# An antibody Fv against arginine--tRNA ligase

The starting design is an antibody Fv whose heavy chain (HC) and light chain (LC) sit across helices and loops of arginine--tRNA ligase from Eubacteriales.

Target sequence, possibly one domain of the enzyme: MKTPGKVKLFLLTEKEETDLIGMLAAFPEEIRTAALTYDPSRITRYAIDLASCFHKFYNAHRVNCEDHALRDARVVLCNCVRIVIQNALTVLSVTAPERM

Starting design: VH: DVQLQESGPSLVKPSQTLSLTCSVTGDSSTSGNVSWIRKFPGNRLEYMGYVYVGGPTNYNPSLKSRISITRDTSKNQYYLDLNSVTTEDTATYYCANQGYKYWGQGTLVTVSA VL: DIVLTQSPATLSVTPGNSVSLSCRASQSVDISVHWYQQKSHESPRLLIKYTKTSLSGIPSRFSGSGSGTDFTLSINSVETEDFGMYFCQQVSELPLTFGGGTKLEIK

A model of the two together, with the target as the first chain:
């Protein structure tokens, strides 16, 4: 049982962590730009780049580290990445061309 | 490799706003996390605040509403504004990045009439 | 705010001897303590993060230990380049806070 407001996200200060967070924060603007320019391929590129950024993080750092607060923050980060990728794929499925 | 450099005035009059810039070079495209720290005469270090990747800020409550930290990601620059300074704000000001792994060289700011 | 009390304030040592620097927190910070060295006219240098994890390039004679409220930086066989100020920092709670420092000086 955990309280989301008690996770100390400010502990995420490694390069691979802040790169991921920057990608996550950019998602709403990527959606807006893709919609304004009628270019869903931007969302595809974003999802690939986010997955790549996640692999860099996962290869560089242990999510299950000794510091409990850092570990909890890293778990939240991982979950946020998963959710955003799912949302990006959902947007792509809604906007996918109806090719006939 | 990341390099940080503080710049701004070395002398500020009481009641004015202290404005400093942190310029970040090197592996700059990937991180928007900059903290400001100051060192008072007598070797006391104080965390002032940060701007985190994505834009959120945190400020030391001891600075109340006097502090503002902003950024320009296109220039990879980070700005500290400290309002209504007094002589007690005389300190060496540092910016730091990436969990305090990288620090600027510091800039001494004297607040004097 | 979490108060970090460093002791002693000044530690005089002959090069070659080993020393331990203490940092005590006013409440538990788990293992969320960093250690810094600052020499005259230089910026702080991060030595150890999360109590015992050394940064790349830090000499092996530096080590950290502790948990909860009581933390120690150990310097085995002090070298002349090690003299200067040492600070602990807690990163468990905002605002982040630093200890008052220990000055390591030649005896």
């Amino acid at each position: 049982m955990k309280t989301p407001g008690k996770v100390k996200l400010f502990l995420l200060t490694e390069k691979e962590e802040t790169d991921l967070i920057g990608m996550l924060a950019a998602f709403p603007e990527e959606i807006r730009t893709a919609a304004l320019t009628y270019d869903p391929s931007r969302i595809t590129r974003y999802a690939i780049d986010l997955a790549s950024c996640f692999h860099k993080f996962y290869n560089a750092h242990r999510v299950n580290c000794e510091d409990h607060a850092l570990r909890d923050a890293r778990v939240v980060l991982c979950n946020c990445v998963r959710i955003v990728i799912q949302n990006a794929l959902t947007v792509l499925s809604v906007t996918a061309p109806e090719r006939m | 490799d990341v390099q940080l450099q503080e710049s701004g005035p070395s002398l500020v009059k009481p009641s004015q706003t202290l404005s400093l810039t942190c310029s970040v070079t090197g592996d700059s495209s990937t991180s928007g996390n900059v903290s400001w720290i100051r060192k008072f005469p007598g070797n006391r270090l104080e965390y002032m605040g940060y701007v985190y990747v994505g834009g959120p800020t945190n400020y030391n409550p001891s600075l109340k509403s006097r502090i503002s930290i902003t950024r320009d990601t296109s220039k990879n620059q980070y700005y500290l504004d400290l309002n209504s300074v007094t002589t007690e704000d005389t300190a060496t000001y540092y910016c730091a990045n990436q969990g305090y792994k990288y620090w600027g060289q510091g800039t001494l700011v004297t607040v004097s009439a | 705010d979490i108060v970090l009390t460093q002791s002693p304030a000044t530690l005089s040592v002959t090069p070659g001897n080993s020393v331990s620097l203490s940092c005590r927190a006013s409440q538990s910070v788990d293992i969320s303590v960093h250690w810094y060295q600052q020499k005259s006219h230089e910026s702080p240098r991060l030595l150890i993060k999360y109590t015992k994890t050394s940064l790349s390039g830090i000499p092996s004679r530096f080590s950290g230990s502790g948990s909860g409220t009581d933390f120690t930086l150990s310097i085995n066989s002090v070298e002349t380049e090690d003299f200067g100020m040492y600070f602990c920092q807690q990163v468990s709670e905002l605002p982040l806070t630093f200890g008052g420092g220990t000055k390591l000086e030649i005896k």

However plausible they look, all structures and binding effects here are computed, not measured. Numbering is sequential along each chain, and residues without an HC or LC label belong to the target.

HC CDR2 lies against hydrophobic Phe10, Leu12 and Ile21, while HC Asp27 and HC Gln98 meet Lys15. The light chain faces an acidic surface, where LC Lys49 pairs with Glu14, LC Lys52 pairs with Glu66, and LC CDR1 covers Asp67. LC CDR3 reaches Lys8 and Phe10.

## The CDR2 tyrosines

LC Tyr50 rests against Asp67 and Leu70. Is binding gained or reduced with LC Y50A?

Prediction: Neither; it is about unchanged, and the starting design remains the incumbent, the best so far. Alanine only grazes Asp67, and LC Ser32 loses its hydrogen bond there, suggesting that these contacts contribute little at this stage.

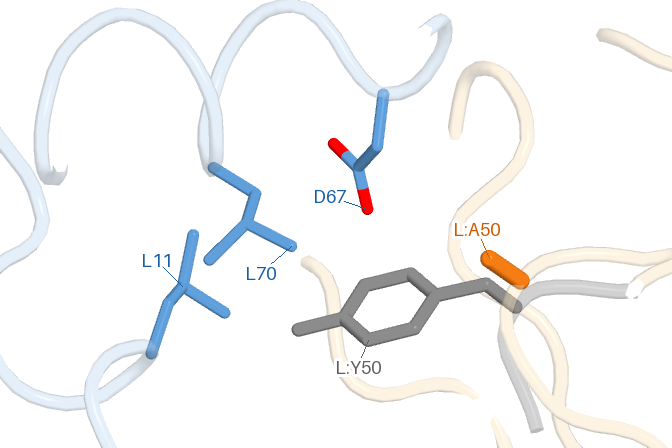
LC Y50A near Asp67 and Leu70, with the old side chain gray, the new one orange and target residues blue. Here and below, any dashes link polar atoms that lie close in one sampled model; the text goes by what most predictions agree on, which may be fewer bonds.

HC Tyr52 hydrogen-bonds to the backbone of Leu9 and Leu12 and lies against Leu12 and Ile21. Would the HC Y52L variant be a stronger or a weaker candidate?

Prediction: Neither; it seems equivalent and is not kept. Leucine trades those contacts for one with Phe10, and this hydrophobic packing may offset the loss.

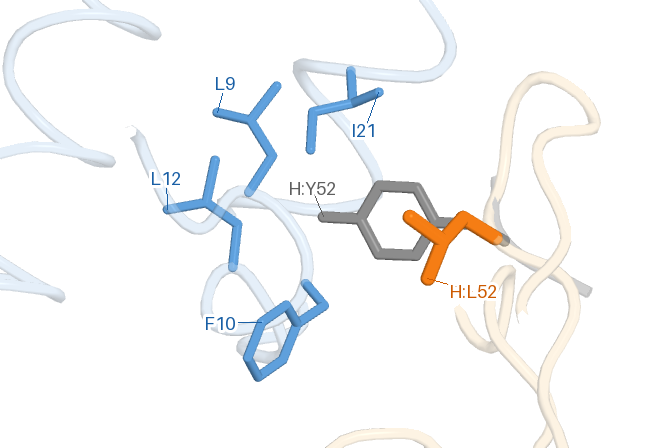
HC Y52L among Leu9, Phe10, Leu12 and Ile21.

## Around Thr13, Phe10 and Glu66

HC Gly99 just brushes Thr13. If the incumbent acquires HC G99K, which direction would binding move?

Prediction: Sharply downward, most likely. The variant cannot be placed reliably on the target. A long, charged side chain may not fit where glycine lets the loop approach closely.

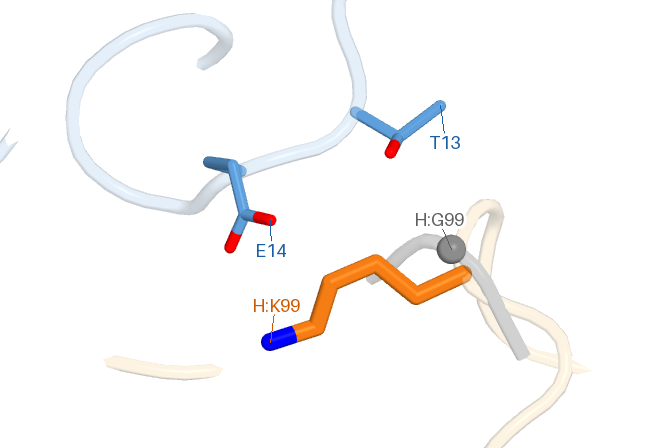
HC G99K beside Thr13 and Glu14.

LC Lys52 forms a salt bridge with Glu66, and LC Leu96 grazes Phe10. Does the variant with LC K52N and LC L96Y hold the target more tightly?

Prediction: Seemingly not; its grip loosens greatly, and no dependable binding arrangement emerges. Removing the positive charge, crowding Phe10 with a ring, or both could be responsible.

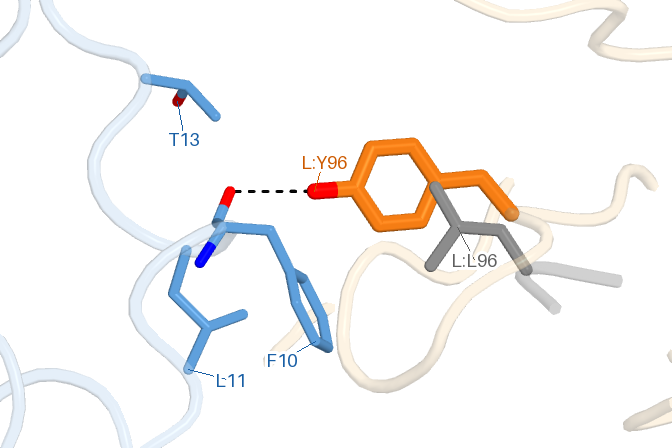
LC L96Y near Phe10, Leu11 and Thr13.

## The heavy chain along the Lys15 to Ala25 helix

HC Gly54 makes only glancing contact with Ala25. What happens to binding if we go with HC G54L?

Prediction: It improves, and this variant becomes the incumbent. Leucine settles against Ile21 and Ala25, probably burying a hydrophobic part of the helix that glycine leaves exposed.

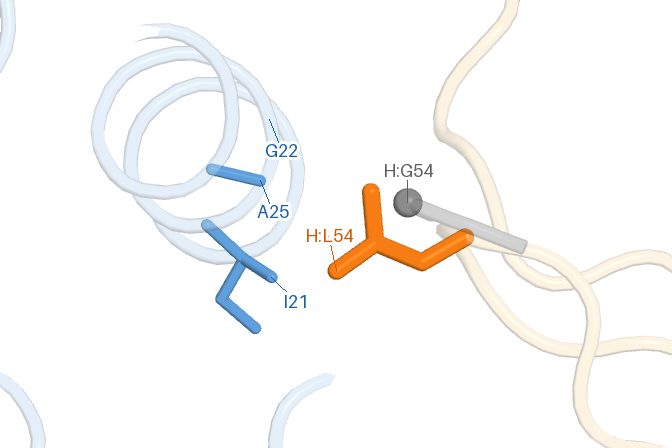
HC G54L beside Ile21, Gly22 and Ala25.

HC Asn33 skims Thr13 and Thr18, while HC Gln98 leans on Lys15. Is binding gained or reduced with HC N33Q and HC Q98Y?

Prediction: Gained, and both substitutions carry forward. The longer HC Gln33 reaches Thr13 more fully, and HC Tyr98 keeps the Lys15 contact, perhaps offering a broader surface to the lysine's hydrocarbon stem. Their contributions cannot be separated.

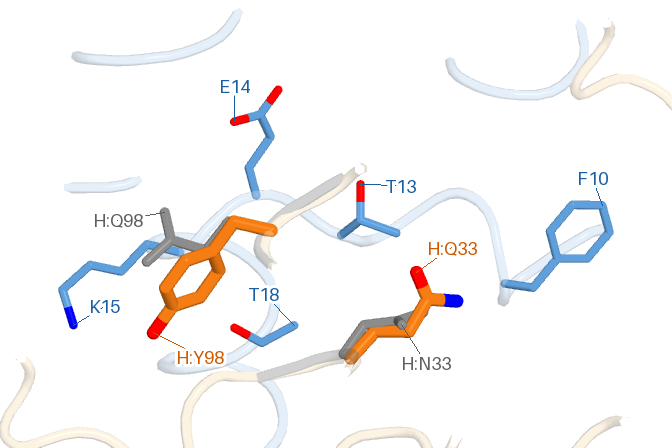
HC Q98Y and HC N33Q near Thr13, Lys15 and Thr18.

HC Gln33 now touches Thr13, and HC Tyr52 still engages Leu9, Leu12 and Ile21. Would a variant with HC Q33S and HC Y52D be a stronger or a weaker candidate?

Prediction: Much weaker, it seems. Neither new residue keeps a stable contact. HC Tyr98 moves from Lys15 to Phe10 and Thr13, and HC Asp27 loses its salt bridge. Since leucine is tolerated at HC 52, the likelier problems are a charge beside hydrophobic residues or the shortening at HC 33.

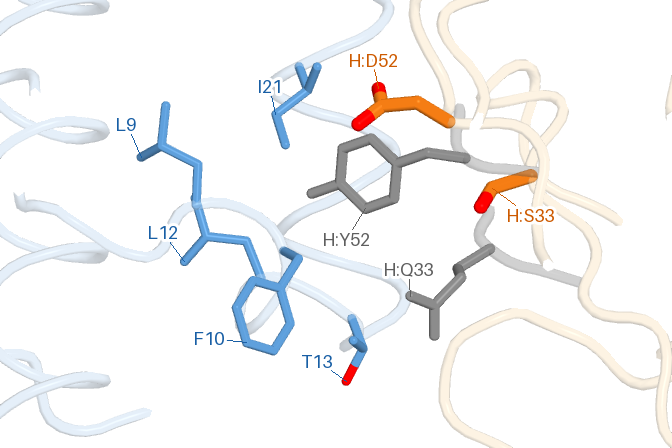
HC Y52D and HC Q33S near Leu12, Thr13 and Ile21.

## The CDR1 loops and their neighbors

LC Ser32 hydrogen-bonds to Asp67, and the backbone of LC Ser92 to Lys8. If the incumbent acquires LC S32R and LC S92R, which way would binding move?

Prediction: Far downward, most likely, with no trustworthy placement on the target. Although arginine could complement Asp67, it may be too bulky here, and at LC 92 it might repel Lys8.

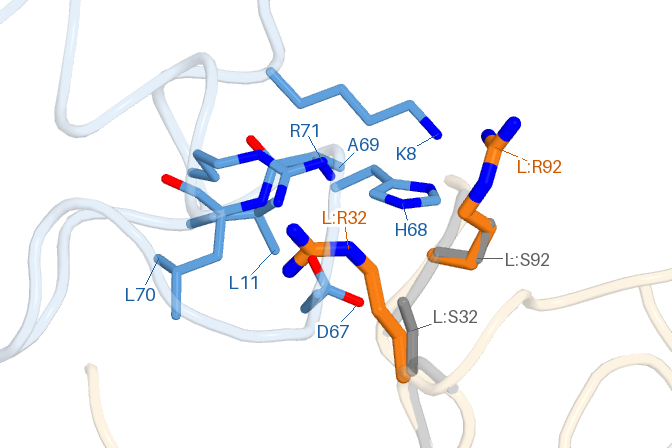
LC S32R and LC S92R laid onto the earlier design's pose, near Lys8, Leu11 and Asp67.

HC Gly32 lightly touches Thr18, and LC Ile31 lies against Glu66 and Asp67. Does the variant with HC G32S and LC I31D hold on more tightly?

Prediction: Seemingly not; its grip is far looser and its position uncertain. Aspartate probably repels the acidic loop, and serine may also crowd the space that glycine leaves.

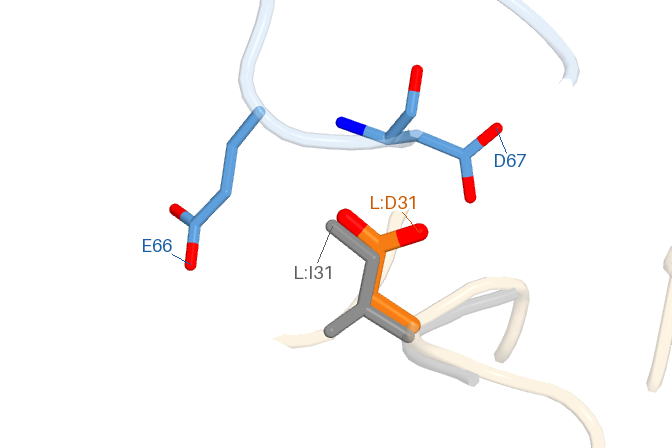
LC I31D laid onto the earlier design's pose, beside Glu66 and Asp67.

With HC Gly32 still grazing Thr18, what happens to binding if we go with HC G32L alone?

Prediction: It gets much weaker. Leucine finds no lasting contact, while the salt bridge from HC Asp27 to Lys15 and a hydrogen bond from HC Ser29 to Asp19 disappear. The loop may need glycine's small size or flexibility to position these neighbors.

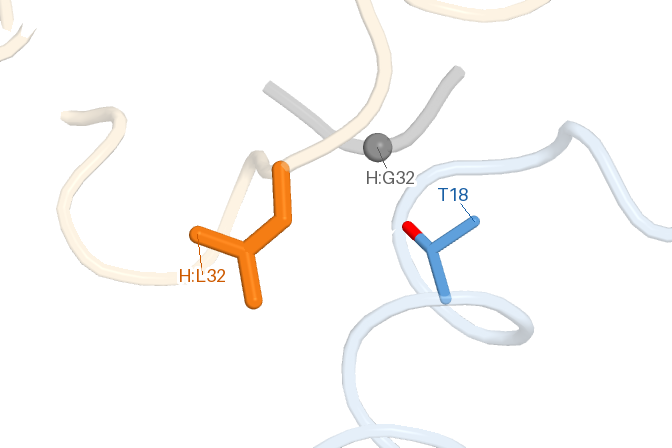
HC G32L beside Thr18.

HC Asp27 pairs with Lys15, HC Gly32 brushes Thr18, HC Tyr50 rests on Phe10, and LC Asp30 sits near the similarly charged Asp67. Is binding gained or reduced with HC D27N, HC G32S, HC Y50W and LC D30N?

Prediction: Greatly reduced, and no convincing complex forms. Any relief of repulsion at Asp67 is apparently outweighed. The missing charge, the larger ring and the replaced glycine are all possible causes.

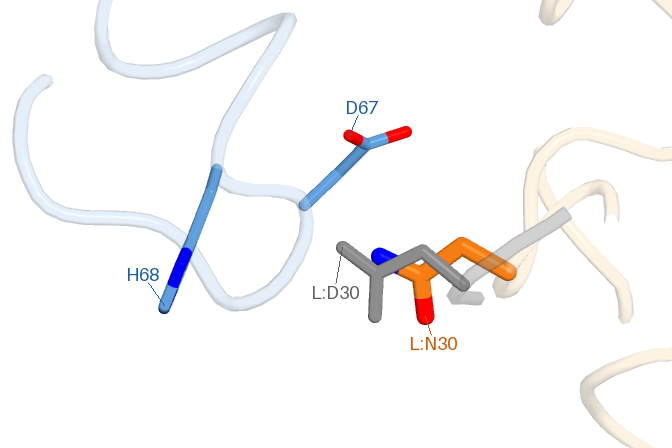
LC D30N near Asp67 and His68.

HC Ser29 hydrogen-bonds to Lys15 and Asp19, and HC Tyr98 lies along Lys15. Would HC S29I with HC Y98Q make a stronger or a weaker candidate?

Prediction: Weaker, it seems. Isoleucine lacks serine's hydroxyl and loses touch with the target, while glutamine still meets Lys15. The cost could come from the lost hydrogen bonds, the lost ring or both.

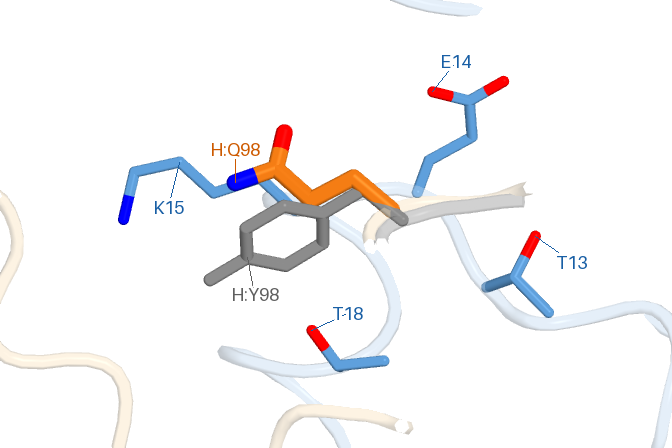
HC Y98Q near Thr13, Glu14 and Lys15.

## Around Leu11, Glu14 and Asp67

HC Tyr52 contacts Leu9, Leu12 and Ile21. LC Ile31 rests on Glu66 and Asp67, LC Ser32 bonds to Asp67, and LC Val91 skims Phe10 and Leu11. If the incumbent acquires HC Y52N, LC I31T, LC S32L and LC V91I, where would binding move?

Prediction: Upward, most likely, and all four carry forward. LC Thr31 hydrogen-bonds to Asp67 through backbone and side chain, and LC Leu32 fits against Leu11 and Asp67. LC Ile91 remains peripheral, and HC Asn52 has no stable contact. Elsewhere, HC Gly99 gains a backbone-to-backbone hydrogen bond with Thr13, and LC Tyr50 leaves Asp67 and bonds to Glu14. A better match of polar and hydrophobic groups in LC CDR1 is plausible, though no substitution is isolated.

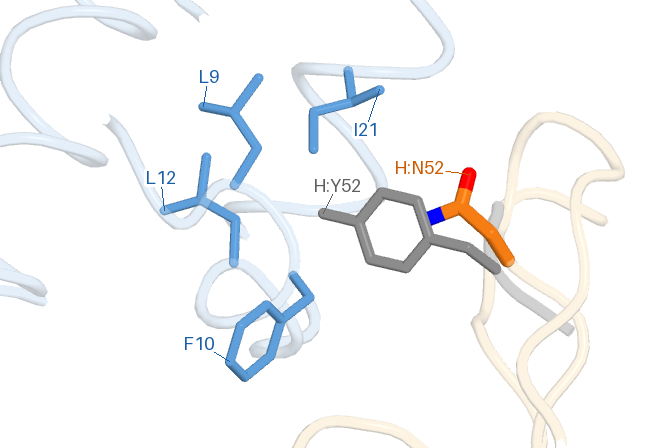
HC Y52N among Leu9, Phe10, Leu12 and Ile21.

HC Ser29 bonds to Asp19, while LC Tyr50 bonds to Glu14 and touches Leu70. Does the variant with HC S29R and LC Y50K hold the target more tightly?

Prediction: Seemingly not; its grip loosens greatly. Lysine forms a salt bridge with Glu14 and arginine meets Met23, but the Fv shifts. HC Val53 leaves Thr18 and Ile21 for Ala25, and HC Gly99 loses its bond to Thr13. New contacts, including those with Phe10 and Leu77, apparently cannot repay the displacement.

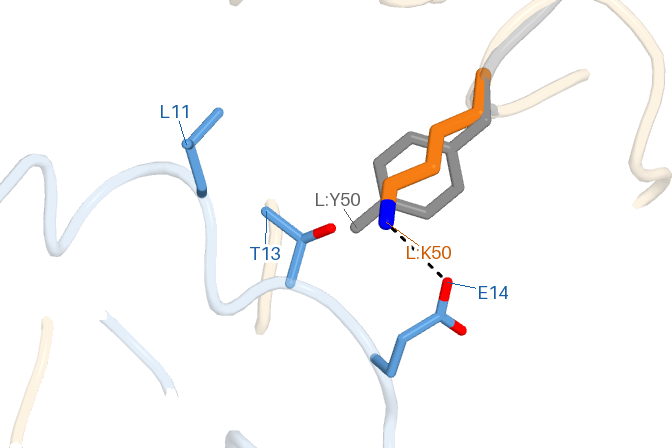
LC Y50K near Leu11, Thr13 and Glu14, with the old binder laid onto the new pose.

## LC CDR3 and Lys8

HC Pro56 has no regular partner on the target, and LC Ser92 bonds to Lys8 through its backbone. What happens to binding with HC P56E and LC S92Y?

Prediction: It improves, giving a new incumbent. Tyrosine keeps the backbone bond and adds packing against Lys8, while HC Glu56 stays unengaged. LC Asp30 gains a bond to the His68 backbone, although LC Thr31 loses its backbone bond to Asp67 and LC Glu93 its salt bridge with Lys8. The added packing may help, but an indirect effect of glutamate is also possible.

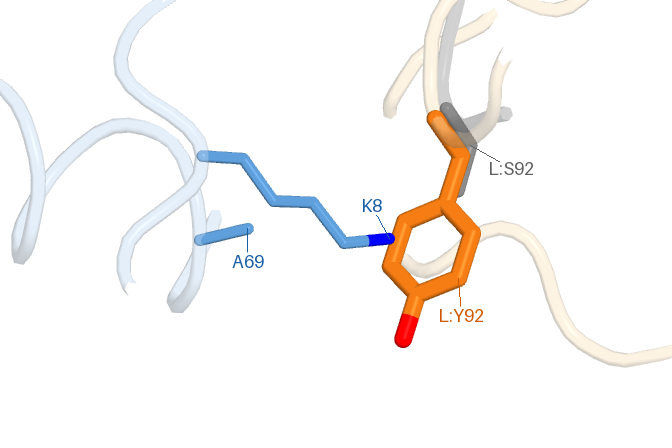
LC S92Y beside Lys8 and Ala69.

LC Tyr92 now lies against Lys8, and LC Leu96 grazes Phe10. Is binding gained or reduced with LC Y92S and LC L96A?

Prediction: Neither; it is about unchanged, so the incumbent stays. Serine hydrogen-bonds to Lys8, and alanine loses touch with Phe10. The LC Thr31 and LC Glu93 interactions return as the His68 bond goes, suggesting that the two networks are comparable, unless alanine masks a difference.

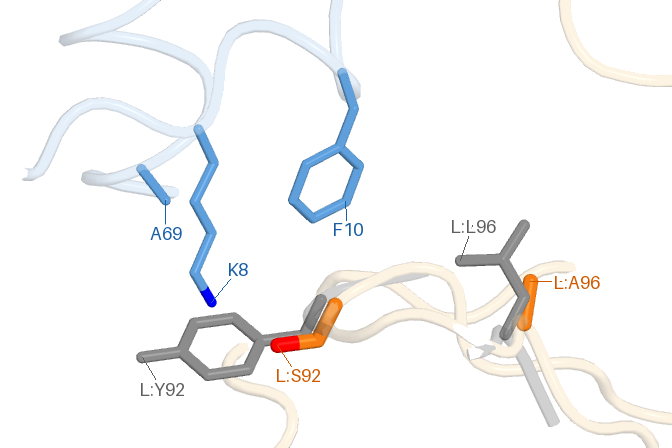
LC Y92S and LC L96A near Lys8, Phe10 and Ala69.

## HC CDR3 and LC CDR1

HC Tyr98 rests against Lys15. Would the HC Y98P variant be a stronger or a weaker candidate?

Prediction: Weaker, it seems. Proline contacts Thr13 instead, and the hydrogen bonds from HC Gly99 to Thr13 and HC Thr30 to Asp19 are lost. Its constrained backbone probably reshapes the loop as well as uncovering Lys15.

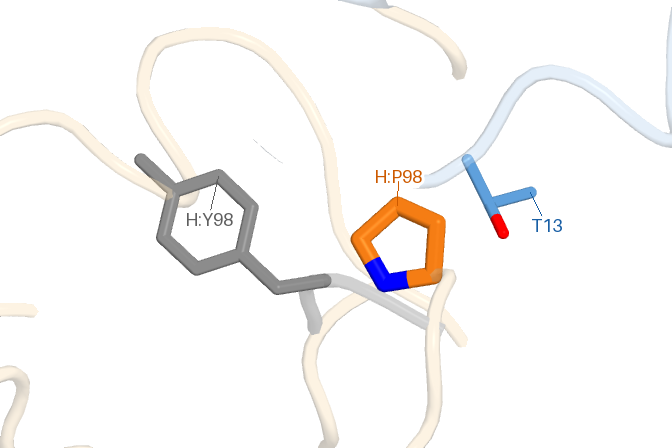
HC Y98P beside Thr13, with the old binder laid onto the new pose.

LC Leu32 fits against Leu11 and Asp67. If the incumbent acquires LC L32Y, which direction would binding move?

Prediction: Steeply downward, most likely. Tyrosine touches Asp67 and Ala69 and bonds to the backbone of Ala69 and Leu70, but gives up Leu11. Hydrogen bonds from HC Gly99, LC Asp30 and LC Tyr50 also vanish, suggesting that the larger ring pries the surrounding interface apart.

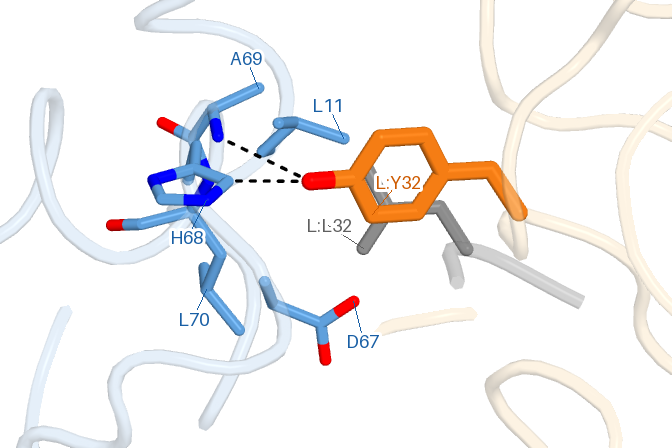
LC L32Y among Leu11, Asp67, Ala69 and Leu70.

## The whole interface

The best design overall carries HC N33Q, Y52N, G54L, P56E and Q98Y, with LC I31T, S32L, V91I and S92Y. It is predicted to bind far better than the start, and its interface is modelled with confidence.

Final design: VH: DVQLQESGPSLVKPSQTLSLTCSVTGDSSTSGQVSWIRKFPGNRLEYMGYVNVLGETNYNPSLKSRISITRDTSKNQYYLDLNSVTTEDTATYYCANYGYKYWGQGTLVTVSA VL: DIVLTQSPATLSVTPGNSVSLSCRASQSVDTLVHWYQQKSHESPRLLIKYTKTSLSGIPSRFSGSGSGTDFTLSINSVETEDFGMYFCQQIYELPLTFGGGTKLEIK

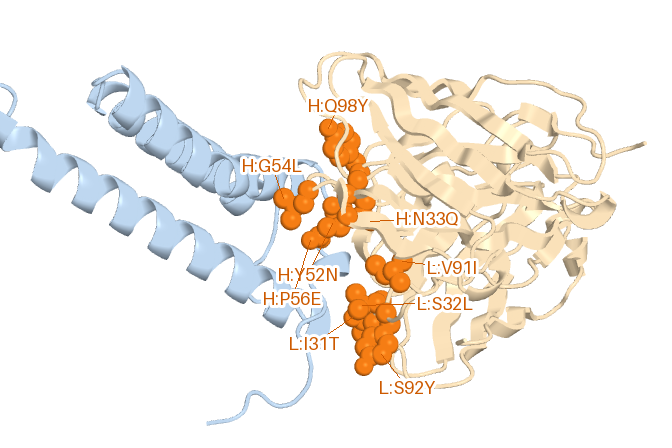
The final complex, with the target pale blue, the binder pale orange and side chains that differ from the start as orange spheres.

What does this target want from a binder?

On the heavy chain, the predictions favor hydrophobic HC Val53 and HC Leu54 over Ile21, with the leucine the only substitution to give a gain by itself. HC Tyr98 covers Lys15, HC Thr30 offers a hydrogen bond to Asp19, and HC Gly99 brings its backbone to Thr13.

On the light chain, they favor positive or hydrogen-bonding partners for the acidic residues: LC Lys49 and LC Tyr50 for Glu14, LC Lys52 for Glu66, and LC Thr31 for Asp67. Aliphatic LC Leu32 and LC Leu94 cover Leu11 and Phe10, while LC 92 bonds to Lys8 as either tyrosine or serine.

The predictions argue against enlarging HC Gly32 or HC Gly99, proline at HC 98, and tyrosine at LC 32. Less certainly, because they come with other substitutions, they disfavor aspartate at LC 31 or HC 52, arginine at LC 32, and large residues at HC 29. A new salt bridge or hydrogen bond appears to be worth little if it displaces the contacts around it.